# Side-chain recognition at the sheet edges of a SufBD core domain

The target was a bacterial SufBD core domain-containing protein, from the SUF system that assembles iron–sulfur clusters. Its binding site comprised two exposed β-strand edges, the loops beside them and a flanking helical surface.

Target sequence: MNLHIGSRYSRFESLSRLIGEGGRSDLLAVAVAKKQQEFDARTLQDHVSPHTASDLLYKNALDDRARTIFGGLIRVEPHAHFTDAYQKVRNLLLSDDAEANSMPGLEILADNVRCTHGATSGQLDEDELFYLRTRGIPVSVAQRLIVTGFLDEVIQRLNHPAIGDHVHRLIEEKSAA

Starting minibinder, 63 residues: MRVEIEIPSNKEKKVRFIALAVILGDDDGTKIEVIIARETTDVETGEVEIEIIVLKEKIKLHN

Structure prediction before any mutation:
Amino acid sequence: MNLHIGSRYSRFESLSRLIGEGGRSDLLAVAVAKKQQEFDARTLQDHVSPHTASDLLYKNALDDRARTIFGGLIRVEPHAHFTDAYQKVRNLLLSDDAEANSMPGLEILADNVRCTHGATSGQLDEDELFYLRTRGIPVSVAQRLIVTGFLDEVIQRLNHPAIGDHVHRLIEEKSAA
Amino acid sequence: MRVEIEIPSNKEKKVRFIALAVILGDDDGTKIEVIIARETTDVETGEVEIEIIVLKEKIKLHN
Repeated sequence: MNLHIGSRYSRFESLSRLIGEGGRSDLLAVAVAKKQQEFDARTLQDHVSPHTASDLLYKNALDDRARTIFGGLIRVEPHAHFTDAYQKVRNLLLSDDAEANSMPGLEILADNVRCTHGATSGQLDEDELFYLRTRGIPVSVAQRLIVTGFLDEVIQRLNHPAIGDHVHRLIEEKSAA
Repeated sequence: MRVEIEIPSNKEKKVRFIALAVILGDDDGTKIEVIIARETTDVETGEVEIEIIVLKEKIKLHN
């Protein structure tokens, strides 16, 4: 009898094509995963015309045995000169069993291209956690504060206070549950 | 969920798309909310128009 409940797998795909010269796209994400959840994110930053810019900032907070998979392709098509394409993925691992995997891809077929990507994973900063606890903040509350601060960089990138407040409420509702 | 953004050619307007995905797991599935803002700037006047679209999806847990 095979009664194993599989991982809670979710796939998100975000594709951006910059056909208009001088166009810009920003692909942002915040994700919170716990238990046995698995989030699979695939992105495309496709620079079709010259003088375009794209930026990607994804942040994942992972607890328990949660996992993320990120596969991001930056494509600069022929003659799409003077492209700026940036991709940054940051992972905060809240448990020893959480895992983040990144599979970047580059296809650069034009000149004068600036393209960078990086993916990092880090655990909770024990000094920051200790500092909050010395101020009388319970461990669980301190952890939520650190997670919120970690994710806030992405939310602030929108530069839209009302949307930012909405996103913060969504995250807080899931943290309390 | 799959989100596709295309920035077309336009000599009169500068276009910037910002897409924020909020991906949250809970006990009965995964909630995905995508907020897309299209900022269009008139090249001559500098006036900015913003259009916001919200997409929501819930992916349920399978037995």

The structures were computed models, and every change in binding was a prediction that no measurement confirmed.

In the starting model, binder strand 1 paired through backbone hydrogen bonds with target residues R11 to G20, and binder strand 2 with target R24 to V32. Each step made one or two substitutions in the working design, the best-ranked sequence up to that point, and was compared with it.

## Strand 2 and the loop beyond it

Step 1 combined S9H with A21V and ranked worse. Binder position 9 only grazed target I19 and G20 with either side chain. At binder position 21, valine kept the backbone pairing and the contact with target F12 but lost alanine's contact with target A29. A branched side chain may have fitted poorly there, although the substitutions were not tested separately.

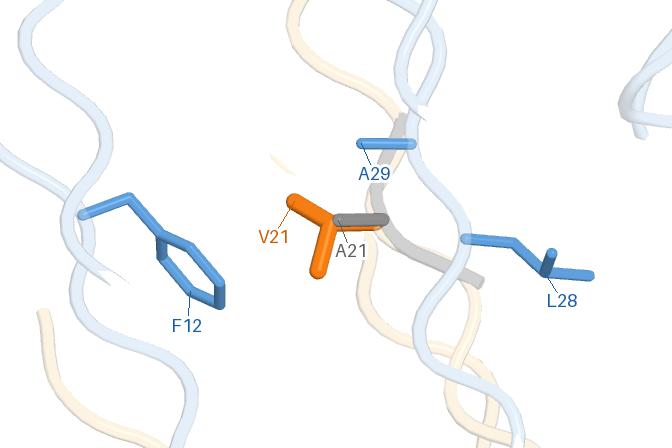
A21V beside target F12, L28 and A29, with the old side chain in gray, the new one in orange and target residues in blue. Here and below, any dashes link polar atoms that lie close in one sampled model; the text counts only contacts that most of the models share.

In step 2, L20N greatly decreased predicted affinity. The binder's leucine had rested against target L28 and A29, whereas the asparagine variant could not be placed reliably on the target. A polar amide was probably a poor match for this nonpolar surface.

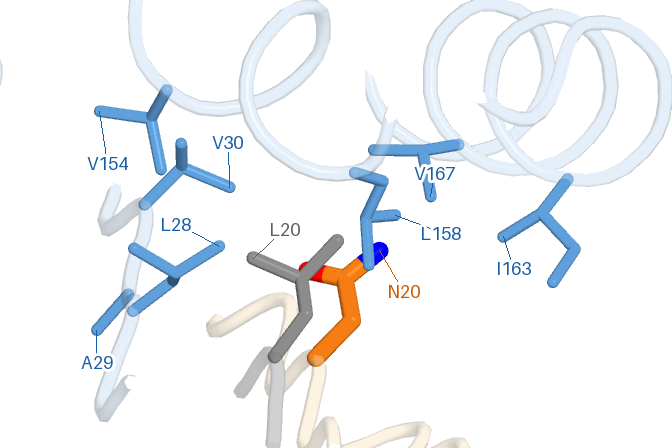
L20N laid onto the earlier design's pose, among target L28, A29, V30, V154, L158 and V167.

L24D, in step 3, was predicted to weaken binding greatly. The leucine had bridged target V32 on the strand and target L170, I171 and K174 on the helix. With aspartate the binder shifted, and this position met target I5 instead. The likely cause was the cost of putting a short, charged group into a largely hydrophobic junction.

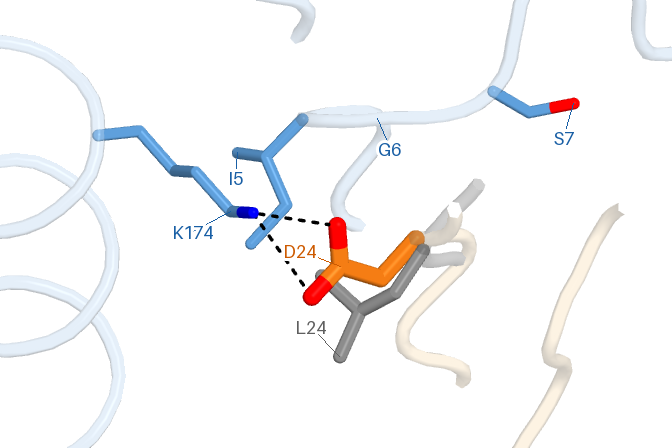
L24D with target I5, G6, S7 and K174, the old binder laid onto the new pose.

Step 4, D27E, left predicted affinity about the same and was not kept. The aspartate had formed a salt bridge with target K35 and a backbone hydrogen bond to target R8, while glutamate merely brushed K35. These loop interactions apparently contributed little on balance.

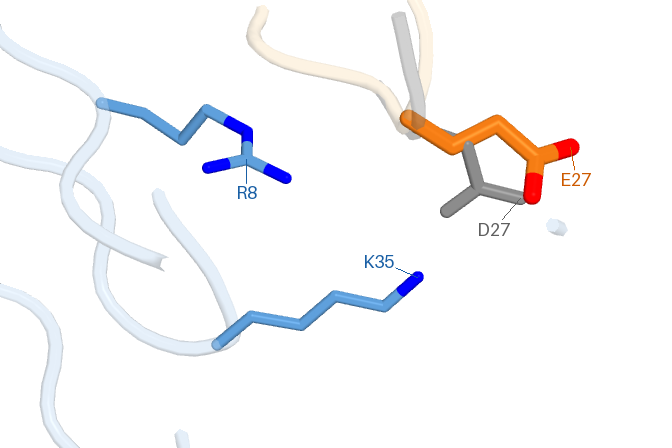
D27E near target R8 and K35.

## The paired strands and their neighbors

Step 5 introduced V3Q and E4W, and the variant ranked far worse. Binder Q3 stayed against target F12 and added a hydrogen bond to target S14, while W4 lay across target L15 and R17. Elsewhere, binder L20 and A21 both lost touch with target A29. The added contacts may have come at the expense of strand 2's fit, but neither substitution could be blamed alone.

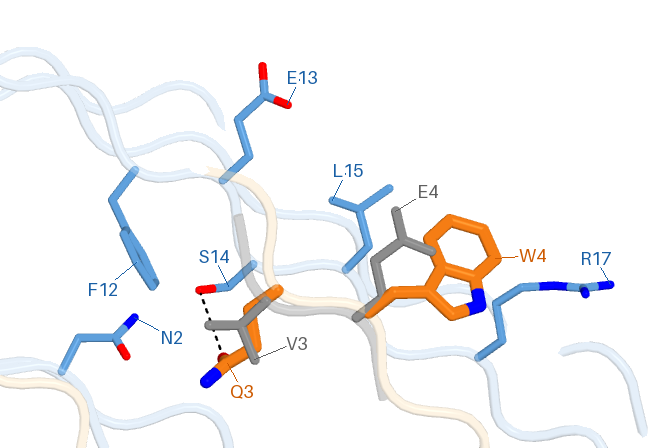
V3Q and E4W with target F12, E13, S14, L15 and R17.

With G29Y in step 6, predicted affinity decreased sharply. The glycine, on binder strand 3, had made no lasting target contact, and tyrosine scarcely reached target S7. Far along the interface, binder V15 lost its backbone pairing with target R24. Glycine permits backbone angles that other residues resist, so the effect may have arisen from the binder's own shape near a turn.

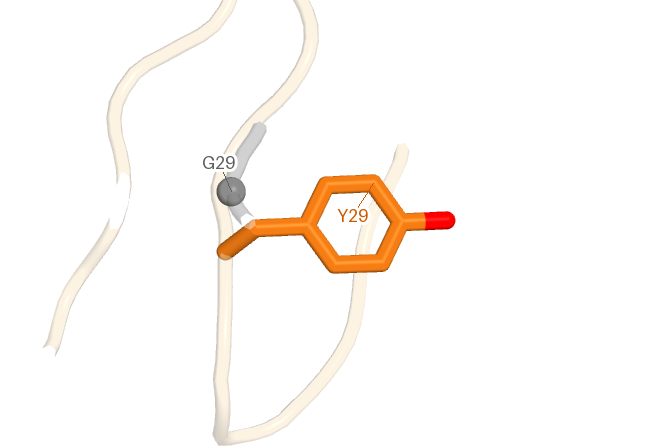
G29Y, the old binder laid onto the new pose, with no target residue close enough to draw.

Step 7, A21N, ranked far worse. Alanine had sat against target F12 and A29 while its backbone paired with target L28 and V30. In the shifted pose, asparagine still touched F12 but paired with target M1 and L3 and hydrogen-bonded to target N2. Together with step 1, this suggested that the original site had little room beyond a methyl group.

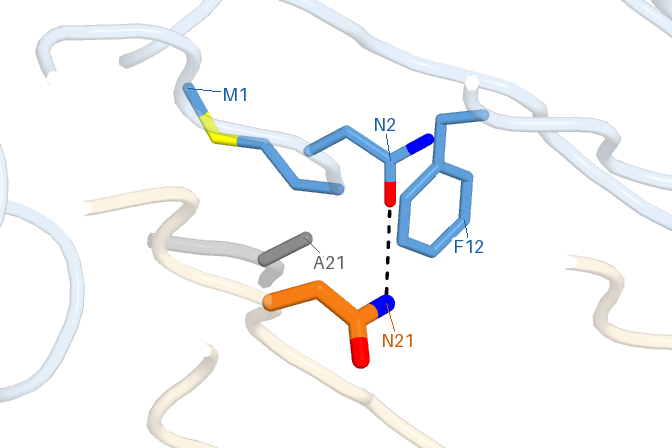
A21N with target M1, N2 and F12, the old binder laid onto the new pose.

In step 8, L20M made no appreciable difference to predicted affinity, and leucine was retained. Methionine kept the contact with target L28, gave up A29 and reached target V30, V154, L158 and V167, while binder I18 lost its contact with L158. Set beside L20N, the result implied that hydrophobic character mattered more here than exact shape.

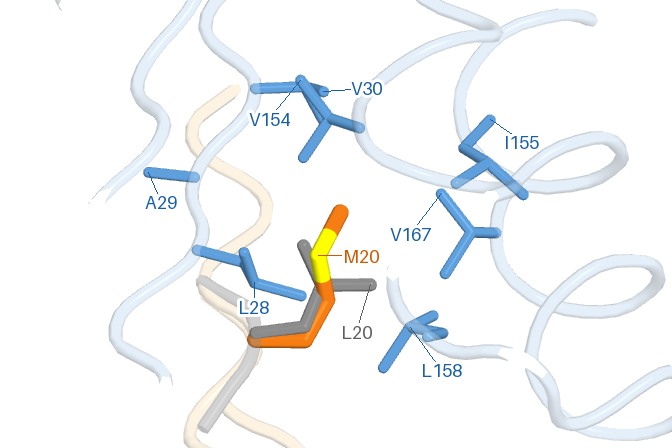
L20M among target L28, A29, V30, V154, L158 and V167.

R16Y and I23F together, in step 9, were predicted to weaken binding. Tyrosine removed a positive charge from beside target R24, but replaced a salt bridge to target D26 with a hydrogen bond. Phenylalanine touched target F12, A31 and F39, as isoleucine had, while binder I32 lost contact with F12. Either the missing salt bridge or crowding by the ring could have been responsible.

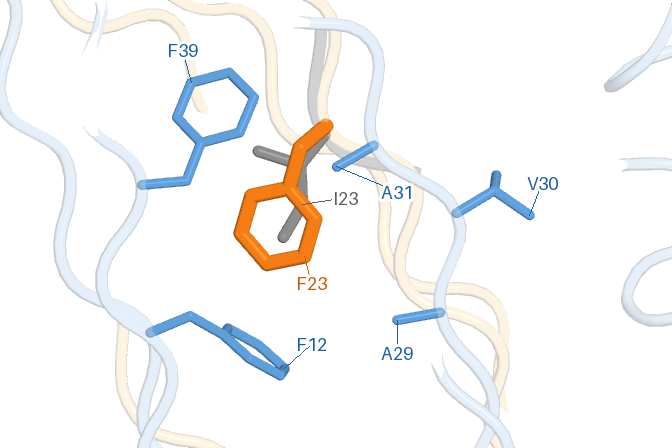
I23F beside target F12, A31 and F39.

Step 10 made I23N alone, and predicted affinity decreased steeply. No dependable pose emerged, so new contacts could not be assigned. Isoleucine had occupied the nonpolar patch formed by target F12, A31 and F39, where an amide would probably have given up water with little compensation.

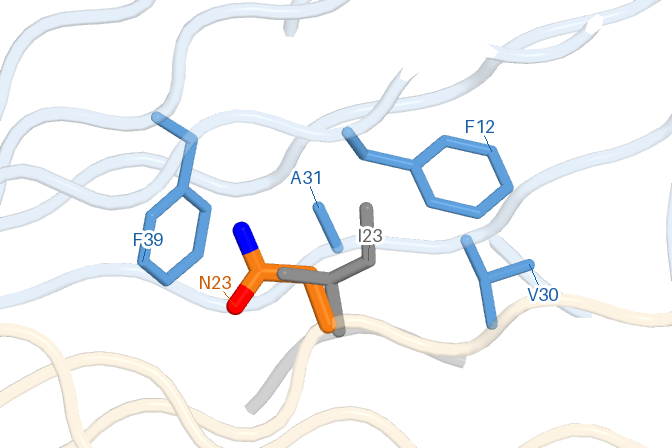
I23N laid onto the earlier design's pose, with target F12, V30, A31 and F39.

## The C-terminal tail and strand 1

Step 11, L61Y, ranked better and became the working design. Leucine had leaned on target R8, yet tyrosine made no persistent target contact in this model. Instead, binder H62 settled against R8 and binder K60 hydrogen-bonded to the backbone of target Y9. A rearranged tail may have helped, since the tyrosine's own contacts did not explain the gain.

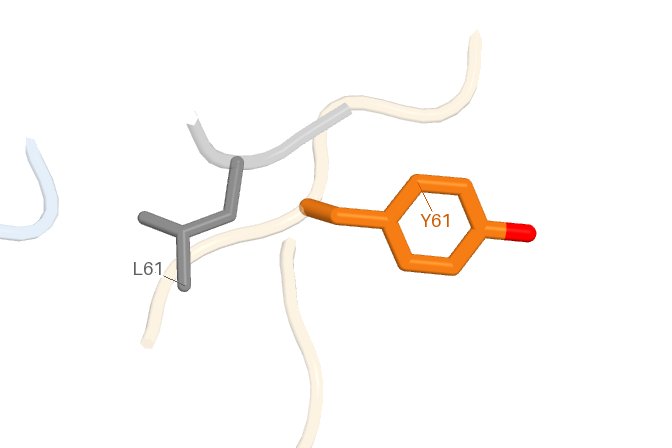
L61Y, the old binder laid onto the new pose, with no target residue near enough to be shown.

In step 12, I7K was predicted to weaken binding severely. Isoleucine had nestled among target L18, G23, R24 and S25, its backbone bonded to target R17, I19 and G20. Lysine only skimmed target G20 and E21, and the strand slipped in register, pairing binder M1 with target L15 and binder V3 with target R17. The isoleucine thus appeared to anchor the alignment of strand 1.

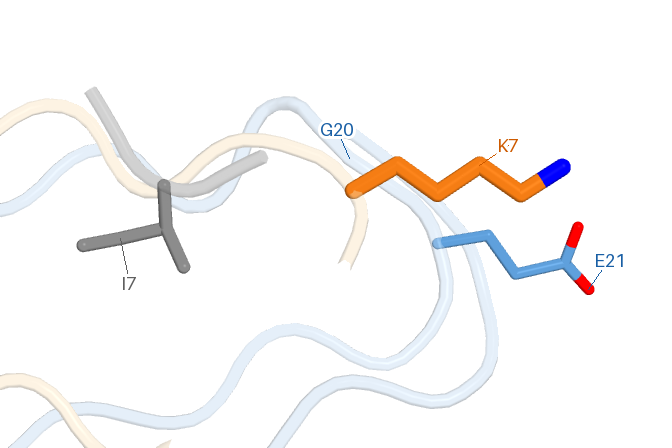
I7K near target G20 and E21, the old binder laid onto the new pose.

R2H, in step 13, ranked about level with the working design and was not adopted. Histidine preserved the packing against target E13 and L15, with a hydrogen bond to E13 replacing arginine's salt bridge. A polar partner seemed sufficient at this position.

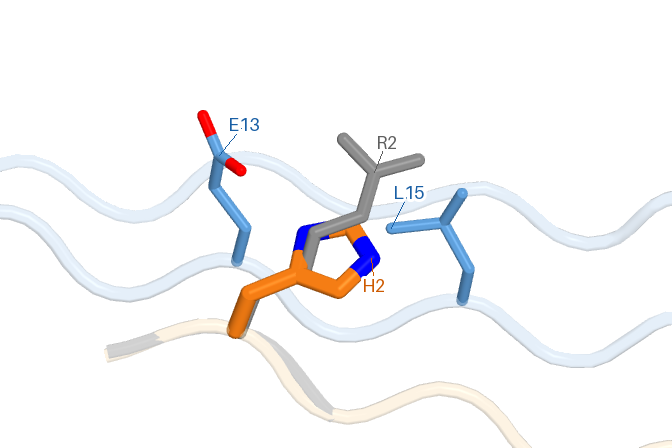
R2H alongside target E13 and L15.

## Around target F12

Step 14 paired M1R with I32W and greatly decreased predicted affinity. Both new side chains still touched target F12, and binder R1 kept the backbone pairing with target R11 and E13. However, binder A21 lost contact with target A29, and binder K60 its bond to target Y9. Added charge or bulk around F12 may have disturbed the fit, though the two effects could not be separated.

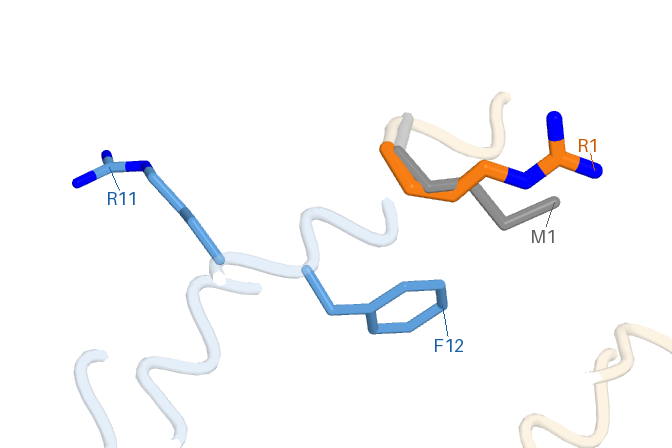
M1R beside target R11 and F12.

The combination of A21F and T30N in step 15 ranked far worse. The binder shifted, and its residue 21 paired with target M1 and L3, as in step 7. Binder N30 retained neither threonine's hydrogen bond to target S10 nor its contact with target F39. The result fitted a size limit at position 21, but T30N may also have contributed.

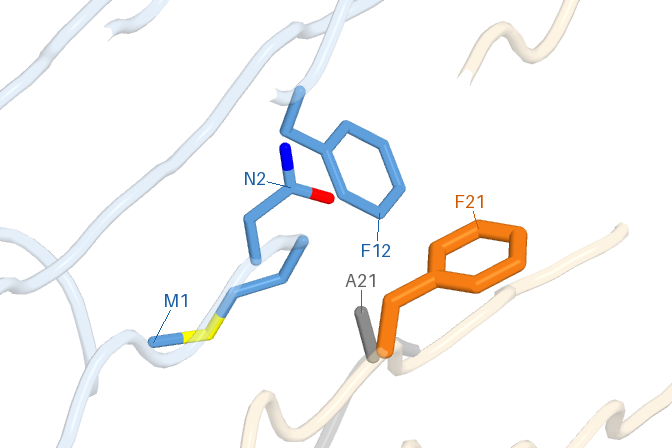
A21F with target M1, N2 and F12, the old binder laid onto the new pose.

Step 16, I23W, decreased predicted affinity. Tryptophan kept isoleucine's partners and extended to target R11, D40 and A41, while binder K60 and H62 lost their contacts with target Y9 and R8, respectively. As with the phenylalanine variant, a larger hydrophobic group seemed less harmful than asparagine but less suitable than isoleucine.

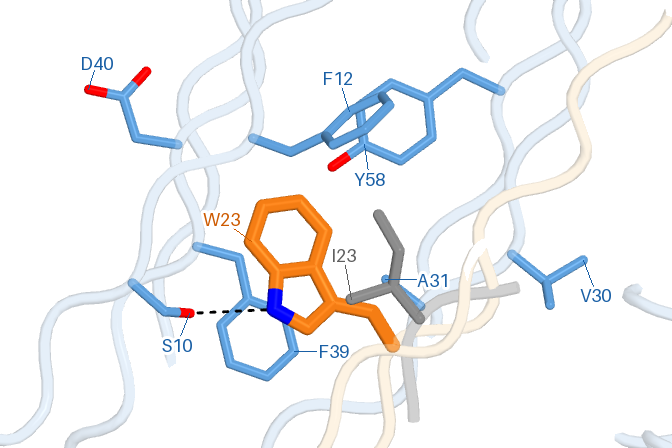
I23W among target S10, F12, A31, F39 and D40.

## Polar groups on the helix, loops and strands

K31D, in step 17, was predicted to strengthen binding and joined L61Y in the working design. The lysine on binder strand 3 had made only glancing contact with target L170. Aspartate lay against target K174 and formed a salt bridge with it. Reversing the charge plausibly turned an unfavorable neighbor of that helical lysine into a complementary one.

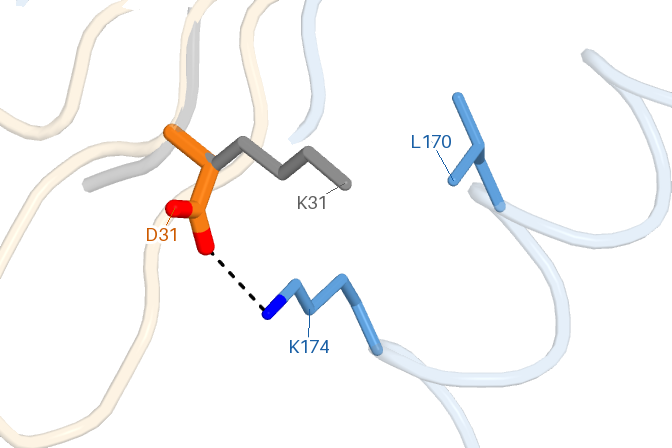
K31D next to target L170 and K174.

Step 18 combined D27E with Y61N and ranked worse. In the working design as now modelled, binder Y61 lay against target R8 and Q37 and hydrogen-bonded to Q37. Asparagine touched and hydrogen-bonded to R8 but lost Q37, and binder E27 again gave up the salt bridge to target K35. Because D27E alone had been neutral in an earlier background, losing the tyrosine was the likelier cause.

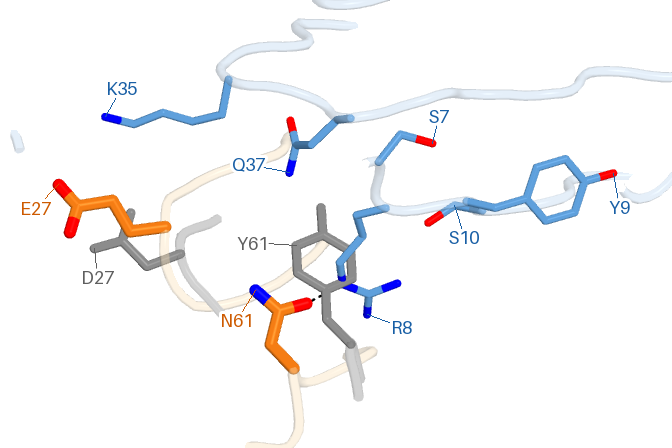
Y61N and D27E with target R8, K35 and Q37.

In step 19, F17V and A19Q increased predicted affinity, and both were carried forward. The two binder positions kept their backbone pairing along target R24, D26 and L28, and glutamine added a hydrogen bond to target S14 on the other strand edge. Binder E4, P8 and S9 also settled against target L15, I19 and G20, respectively. The new bond offered a plausible explanation, perhaps with valine making room, but neither substitution was tested alone.

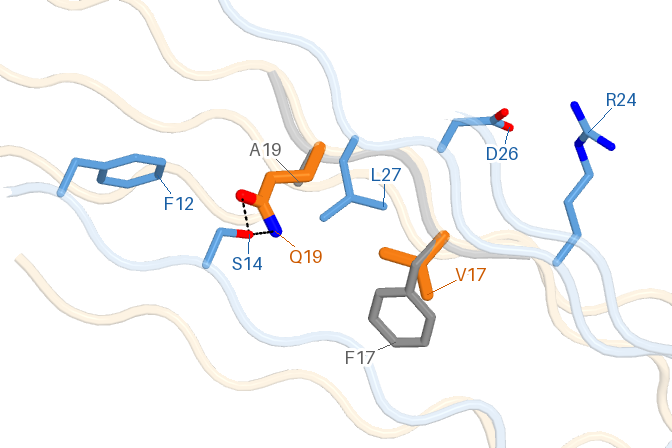
A19Q and F17V with target F12, S14, R24, D26 and L27.

## The interface as a whole

The best design carried F17V, A19Q, K31D and L61Y. It ranked far better than the start, and its interface was predicted with confidence.

Best design: MRVEIEIPSNKEKKVRVIQLAVILGDDDGTDIEVIIARETTDVETGEVEIEIIVLKEKIKYHN

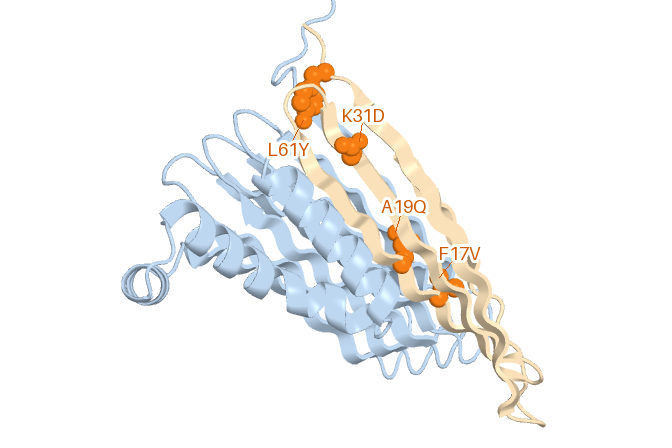
The whole final complex, with the target in pale blue, the binder in pale orange and side chains that differ from the start as orange spheres.

The predictions favored a binder that paired with both target strand edges and held them with well-sized nonpolar side chains. These were isoleucine at binder position 7 against target L18, leucine or methionine at 20 against target L28, alanine at 21 and isoleucine at 23 beside target F12, and leucine at 24 between target V32 and the helix.

Polar groups were favored where the target offered a specific partner. Aspartate at binder position 31 met target K174, tyrosine at 61 reached target R8 and Q37 in the later models, and glutamine at 19, introduced with valine at 17, bonded to target S14. Binder positions 2 and 27 tolerated the polar replacements tried.

The predictions argued against polar or charged replacements at the nonpolar anchors, extra bulk at binder positions 21 and 23, and tyrosine in place of binder G29. Paired substitutions involving binder M1, V3 and I32, which all touched target F12, also fared badly. Reaching more target residues was no assurance of higher predicted affinity, and every variant that shifted the pose or the strand register ranked far worse.